# Mutating a minibinder against a FAS1-like dehydratase domain

The target is a FAS1-like dehydratase domain-containing protein from Pseudomonadota.

Target sequence: MLDRAAIGRVLPPVTATVERGRLRFFLNAIGETSPIHHDTAAAQAAGYRDCPIPPTYLFCLRMLDAPEPYALLDELGVDLGTVLHGEQSFTYHQPVVAGDEIRFIGRIADIFDRKGGALEFLVEEIRVERVSDGAHVADVRQVTVIRNPVAGGAA

Starting binder: SGLSEEFLQKLKAAIRKIRDEIRKAMSSGAGGEEDTVRLKGIPAQAATLIAQRMVAKSDEEKDAALHTASEIFDALEALQ

Co-folded model of the target and the binder:
């Protein structure tokens, strides 16, 4: 069982730059071919400073530039083989574009269980800021599900 | 590598859903209202797989991520 005392813990911040090569890999992986994401001139004609990222790319950026992307789960004693990724949500307030440097400020927002502890839920909420001006550009919410072996309602 | 055709088709469908959700959110995003993309279940697992393969340091890690995703897709379907 995850330690509920961890609720409210602020996680070490992660800083990332939106690099075009990494962005292109993600765009290709999801089959996104629109010129606004690939070509600076097309993006500027559409009103962006540069090629905007899709919101879901924020999840990849946080992992790519974290020194130890699984450190939180390891610290909580979670066997990665038990993990399901239940939900990701991305709310953005301003575009993030190629060349931006952004900072991820995460916290453990909740820990709870269902089915008598057979499923545990770790909820992270991540504030995303642009480094150049401190703007709050997005929020990310992640729900990690941990499957626990529970024999006969081991209550 | 042992990955089933059924898994590959479900992965392709999930990736299309990710792209479609992004396009929907971005087509409405100019007006000052907040835009939210929400991925649950198989689409969320597919988004995680893309990230895991981008982080992977070897072909072995990339392949392991695919097999892990295949097992998780099976587990999710068994729960339905």
């Amino acid at each position: 069982m995850l330690d509920r005392a961890a609720i409210g813990r602020v996680l070490p911040p992660v800083t990332a730059t939106v690099e075009r090569g990494r962005l292109r890999f993600f765009l290709n992986a999801i089959g996104e071919t629109s010129p606004i994401h690939h070509d600076t001139a097309a993006a500027q004609a559409a009103g962006y400073r540069d090629c905007p990222i899709p919101p879901t790319y924020l999840f990849c950026l946080r992992m790519l530039d974290a020194p130890e992307p699984y450190a939180l789960l390891d610290e909580l004693g979670v066997d990665l083989g038990t993990v399901l990724h239940g939900e990701q949500s991305f709310t953005y307030h301003q575009p993030v574009v190629a060349g931006d440097e952004i900072r991820f400020i995460g916290r453990i927002a909740d820990i709870f269980d269902r089915k008598g502890g057979a499923l545990e839920f770790l909820v992270e909420e991540i504030r995303v800021e642009r480094v150049s001006d401190g703007a709050h550009v997005a929020d990310v919410r992640q729900v990690t599900v941990i499957r626990n072996p529970v024999a006969g309602g081991a209550a | 590598s042992g990955l089933s055709e059924e898994f590959l088709q479900k992965l392709k469908a999930a990736i299309r859903k990710i792209r479609d959700e992004i396009r929907k959110a971005m087509s409405s995003g100019a007006g000052g209202e907040e835009d939210t993309v929400r991925l649950k279940g198989i689409p969320a697992q597919a988004a995680t797989l893309i990230a895991q393969r981008m982080v992977a340091k070897s072909d072995e890690e990339k392949d392991a991520a695919l097999h892990t995703a295949s097992e998780i897709f099976d587990a999710l379907e068994a729960l339905q």

All structures and effects on binding here are computed, and none has been tested experimentally.

## L39Y

Can tyrosine replace leucine in the binder's strand? L39Y is predicted to be strongly deleterious. L39 forms a backbone hydrogen bond with target Q88, whereas the mutant cannot be placed reliably on the target. Tyrosine offers the same backbone groups, so its bulk may be the problem.

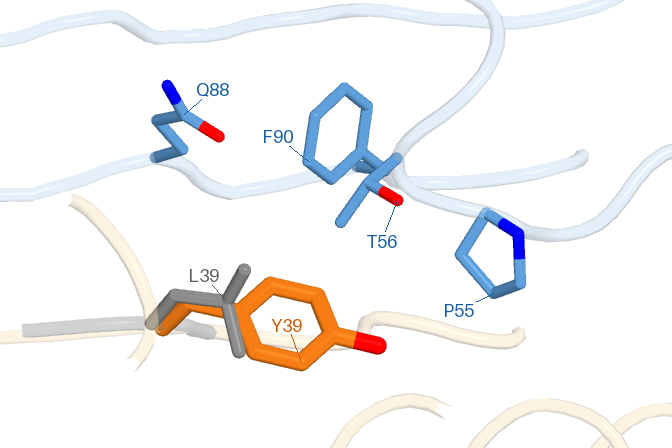
L39Y beside target T56, Q88 and F90, with the old side chain gray, the new one orange and target residues blue. These views use one predicted model apiece and draw its polar contacts as dashes; the discussion ignores those that don't recur across predictions.

## Q45W

What does Q45W do in helix 2? The modelled interface deteriorates sharply. Q45 rests against target H85 and hydrogen-bonds to its backbone. A rigid indole may be unable to mimic that flexible amide, though the mutant's position is too uncertain to tell.

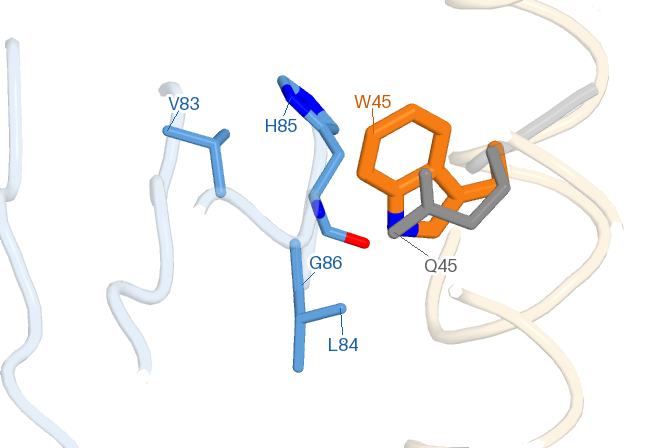
Q45W with target L84, H85 and G86.

## R23L

How does R23L, in helix 1, fare? Predicted affinity falls steeply, and no convincing binding mode emerges. R23 forms a salt bridge with target E32 that uncharged leucine cannot make, which suggests the charge pair matters.

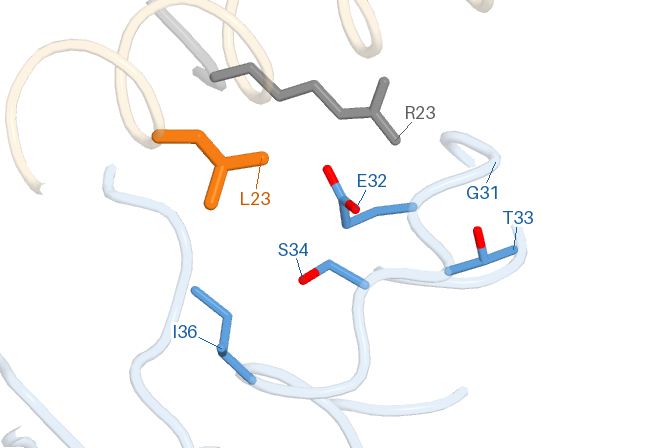
R23L overlaid on the starting pose, near target G31, E32 and T33.

## R19V + T36I

What if helix 1 and the strand each take a branched hydrophobic residue? R19V + T36I comes out far behind in the prediction, with no dependable placement. R19 hydrogen-bonds to the backbone of target G31, and binder T36 to target T91. Neither new side chain can do so, but either mutation could be responsible.

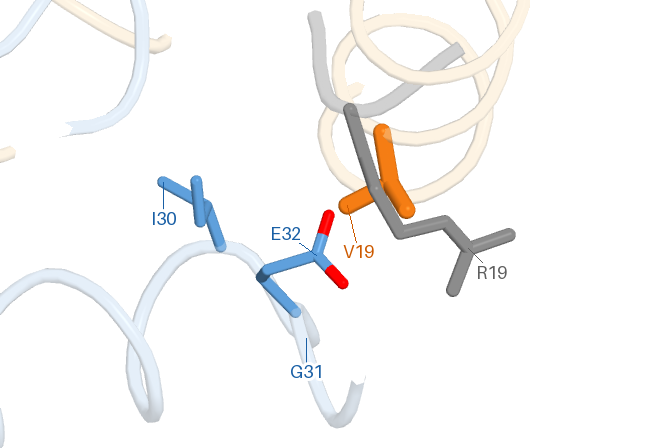
R19V with target I30, G31 and E32.

## I18Y + A25L

Do larger side chains suit helix 1? I18Y + A25L is predicted to be highly deleterious. I18 only grazes target I30 and T56, as A25 does target Y92. Light contact need not mean spare room, but the mutant complex is too uncertain to reveal a cause. The starting design remains the current lead.

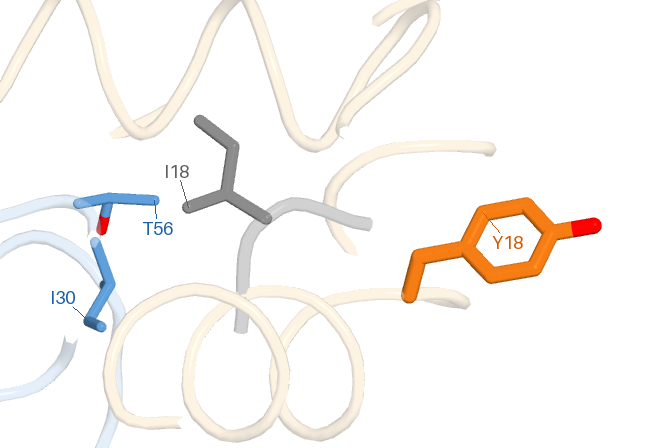
I18Y overlaid on the starting pose, beside target I30 and T56.

## A47L

What happens when A47L enlarges a residue in helix 2? The modelled interface improves greatly, making this mutant the current lead. Alanine scarcely reaches target F59 and Q88, while leucine nestles against target F26, T56, F59 and F90. It probably fills a hydrophobic pocket, lined by phenylalanines, that a methyl group leaves largely empty.

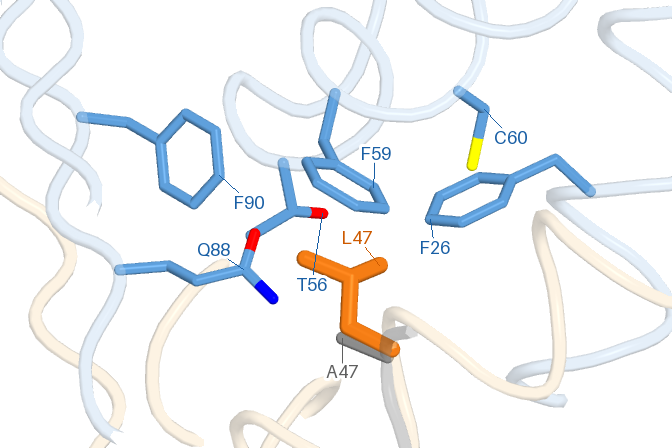
A47L among target F26, T56, F59 and F90.

## L47M

How does methionine compare at the same position? L47M is predicted to be neutral, so leucine stays. Methionine still meets target F26 and T56 but exchanges F59 and F90 for Q88. Nearby, binder A44 gains packing with target Q88, and binder I50 loses target A29. Either medium-sized nonpolar side chain seems to serve.

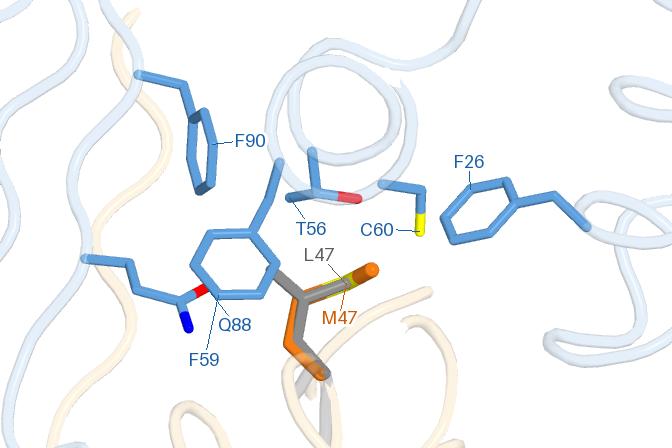
L47M among target F26, T56, F59, Q88 and F90.

## L39Y + A51L

What comes of pairing L39Y in the strand with A51L in helix 2? Predicted affinity falls far below that of the current lead. Y39 keeps its backbone bond and touches target T56 and F90, while L51 adds target M63 and L64 to alanine's F59 and C60. However, binder V37 loses packing with target T56 and F90, and binder T48 with target F59. The larger residues may gain their contacts by displacing neighbours.

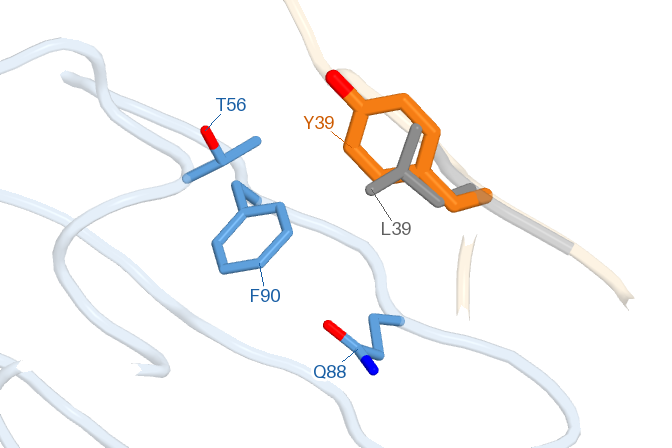
L39Y with target T56, Q88 and F90.

## A75L

Does A75L, in helix 3, make a difference? It comes out level in the prediction and is not carried forward. Leucine retains alanine's contact with target L84 and extends to R147, an addition that appears to be worth little.

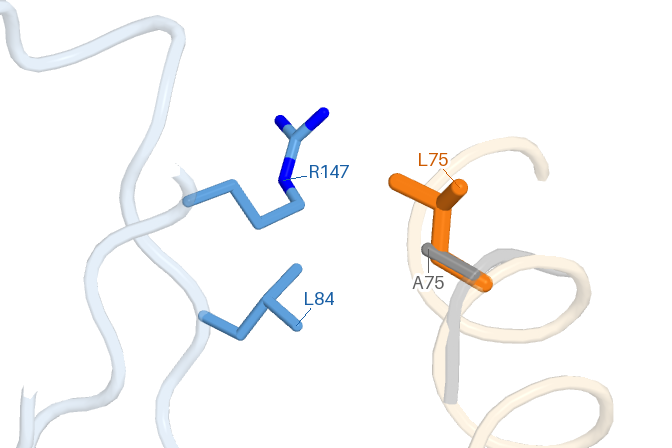
A75L beside target L84 and R147.

## V37I

What does one extra carbon do in the strand? V37I leaves predicted affinity about the same, and valine stays. Both residues lie against target P55, T56 and F90 and pair with the backbone of F90. Both are also beta-branched, a shape well suited to strands.

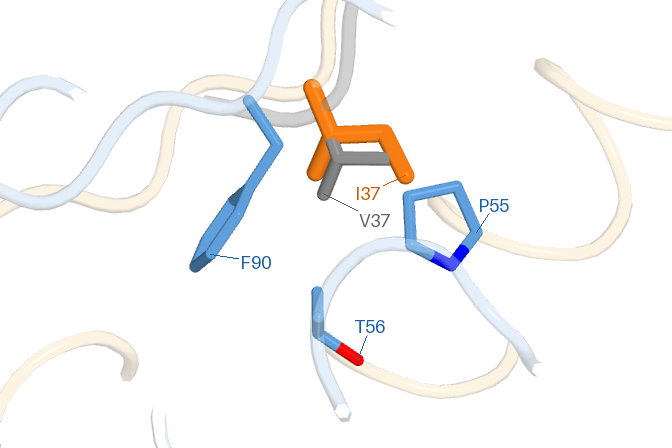
V37I with target P55, T56 and F90.

## R23T + M26I

How does helix 1 respond to R23T + M26I? The modelled interface deteriorates. Threonine gives up the salt bridge to target E32 and finds no lasting partner. Where M26 lies against target H37, P52 and P55, isoleucine only brushes H37 and Y92. Both replacements may be too short, although their effects cannot be separated.

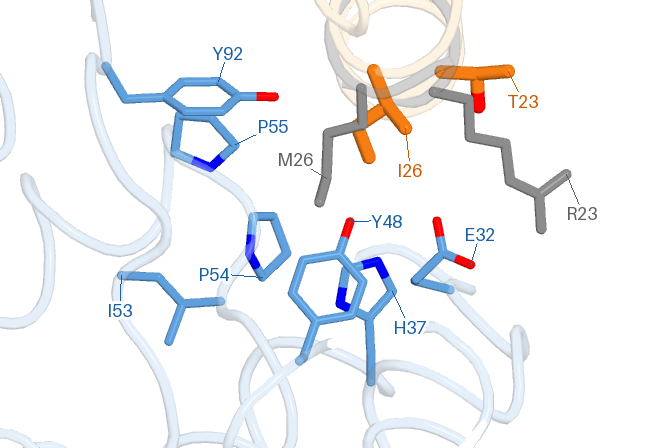
R23T + M26I with target E32, H37, P55 and Y92.

## A44Y

Is there a place for tyrosine early in helix 2? A44Y comes out far behind in the prediction. Alanine sits against target E87, its backbone hydrogen-bonded to Q88. Tyrosine spreads across target F59 and H85 through Q88, but that bond disappears, as do those from binder Q45 and T48 to target H85 and Q88. The ring probably disturbs a close polar fit.

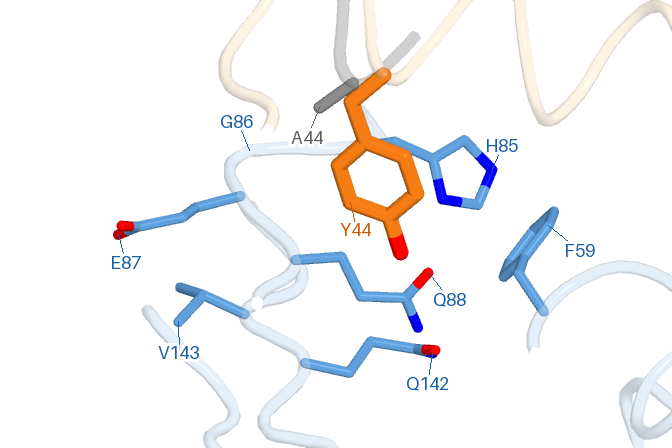
A44Y with target F59, H85, E87 and Q88.

## R38Q + A44N

What about amides in the strand and helix 2? With R38Q + A44N, predicted affinity drops sharply. In the current lead, R38 contacts target S89 and A44 contacts target E87 and Q88; the mutant has no trustworthy arrangement to compare. Crowding at position 44 would agree with A44Y, but R38Q may contribute.

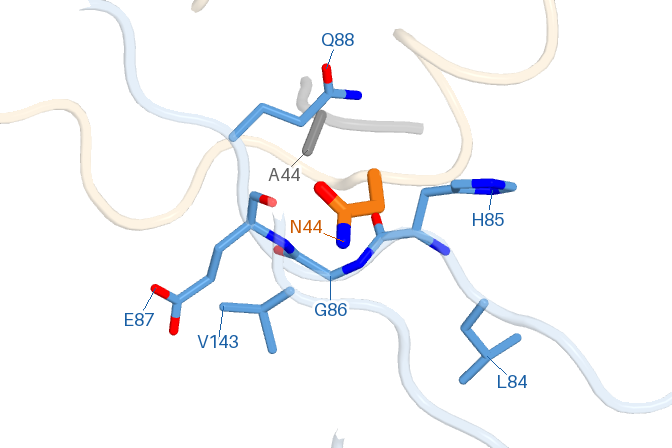
A44N overlaid on the current lead's pose, near target H85, E87 and Q88.

## I22K

Can helix 1 take a positive charge at position 22? I22K is predicted to be strongly deleterious. Isoleucine rests on target P54 and T56, whereas lysine instead forms a salt bridge with target E32. Binder R23 loses its own bridge to that glutamate, and binder M26 loses target H37. Lysine thus seems to sacrifice packing to compete for a charge that already has a partner.

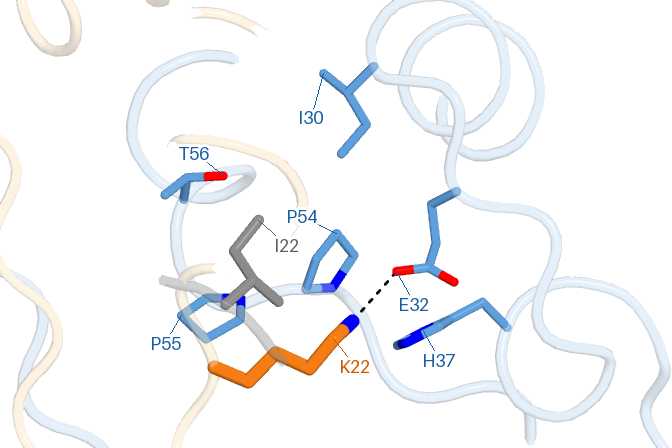
I22K with target E32, H37, P54 and T56.

## I72K

And the same substitution in helix 3? With I72K, predicted affinity rises, and this mutant becomes the current lead. Lysine preserves isoleucine's contact with target L84 and adds hydrogen bonds to the backbones of target L80 and V83. Its hydrocarbon stem can pack while its amino tip reaches carbonyl oxygens, which plausibly explains the gain. Binder T48 also picks up a hydrogen bond to target H85.

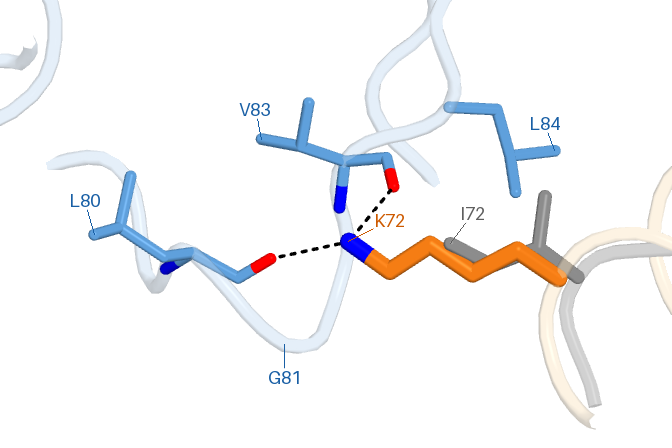
I72K beside target L80, V83 and L84.

## M26F

What does an aromatic ring do at position 26 of helix 1? M26F is predicted to be neutral, so methionine stays. Phenylalanine keeps target H37, P52 and P55 and adds target I36 and Y48, but the backbone hydrogen bond to target Y92 is lost. These changes may offset one another.

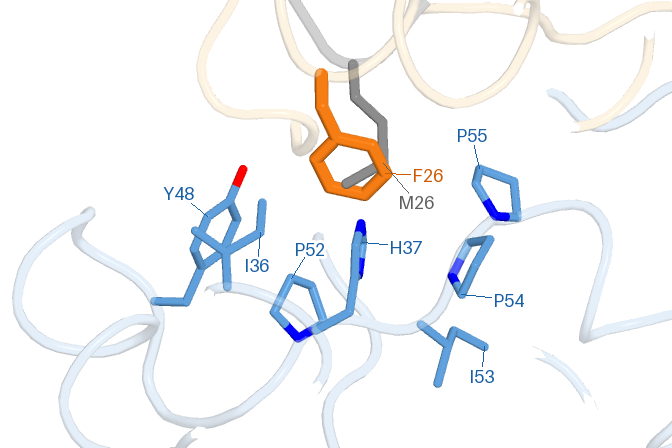
M26F among target I36, H37, Y48, P52 and P55.

## R19S + E34S

How do serines fare in helix 1 and the following loop? R19S + E34S ties with the current lead in the prediction and is set aside. R19 here hydrogen-bonds to the backbone of target I30, which serine merely skims. Binder E34 has no consistent partner, and S34 hardly reaches target Y92. The arginine's bond appears dispensable in this setting.

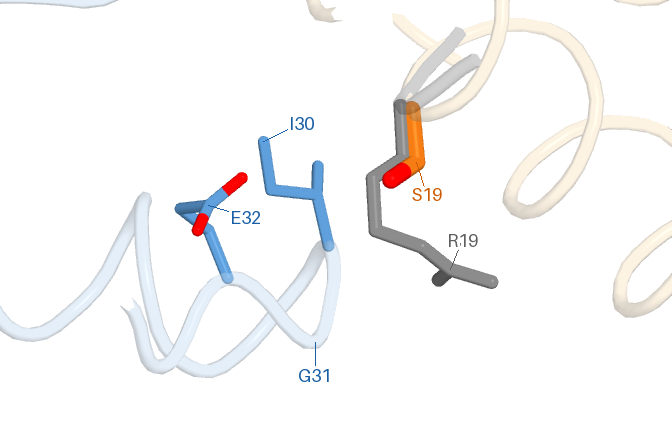
R19S with target I30, G31 and E32.

## I22D + D35Y

What if helix 1 gains an aspartate while the strand trades one for tyrosine? I22D + D35Y is predicted to be beneficial and becomes the current lead. Like isoleucine, D22 touches target P54 and T56, but it also meets P55 and hydrogen-bonds to both the backbone and side chain of T56. That threonine lies near the start of a target helix, where exposed amide groups often welcome a carboxylate.

Y35 keeps the packing and backbone pairing with target Y92 and adds contact with target P55, as aromatic rings often do with proline. Either mutation, or both, could supply the gain.

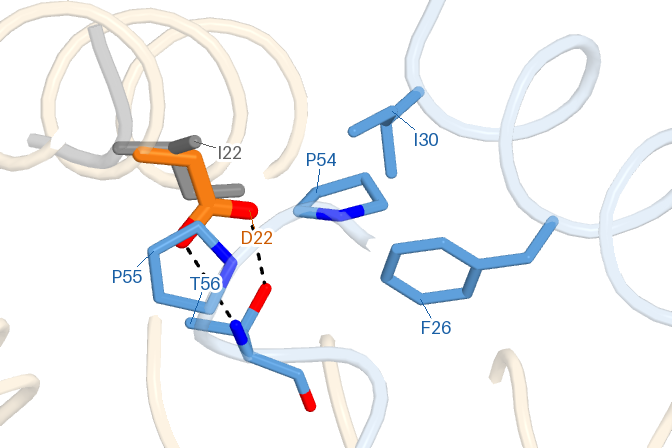
I22D beside target P54, P55 and T56.

## L47Y

Does tyrosine suit position 47 in helix 2? L47Y comes out behind in the prediction, so leucine is retained. Tyrosine keeps target F26, T56 and F59, swaps F90 for C60 and hydrogen-bonds to T56. Meanwhile binder A51 loses target F59 and C60, and binder K72 sits near the like charge of target R147. The ring may overfill the pocket and shift the binder.

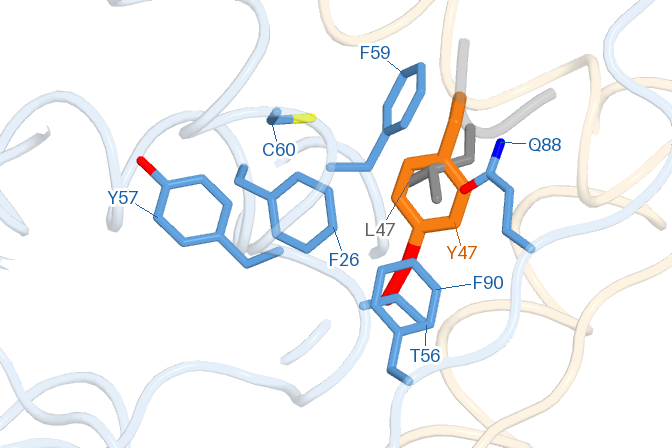
L47Y among target F26, T56, F59, C60 and F90.

## I22D + D35Y + A47L + I72K

The best design overall carries these four mutations. It comes out far ahead of the start in the prediction, with a confidently modelled interface.

Final binder: SGLSEEFLQKLKAAIRKIRDEDRKAMSSGAGGEEYTVRLKGIPAQALTLIAQRMVAKSDEEKDAALHTASEKFDALEALQ

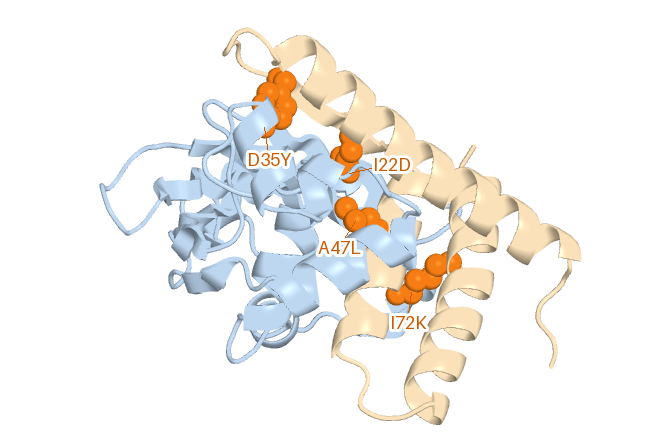
The final complex, with the target pale blue, the binder pale orange and the I22D, D35Y, A47L and I72K side chains as orange spheres.

## What this target wants from a binder

The predictions favor a binder strand whose positions 35, 37 and 39 pair with the backbones of target Y92, F90 and Q88, alongside helices that cover hydrophobic surface. The clearest single gain comes from a medium-sized nonpolar residue at binder position 47, leucine or methionine, facing target F26 and T56. Binder I50, A51, M54 and V55 extend that patch. Position 37 accepts valine or isoleucine, and position 26 methionine or phenylalanine.

The favored polar residues have specific partners: binder R23 with target E32, Q45 with the backbone of target H85, and K72 with the backbones of target L80 and V83. Binder D22 and Y35, around target P55 and T56, are supported only as a pair.

The models argue against enlarging binder A44, placing tyrosine at 39 or 47 or tryptophan at 45, removing the charge at 23, and putting lysine at 22. Added contacts tend to be a poor trade when they cost the hydrogen bonds and packing around them.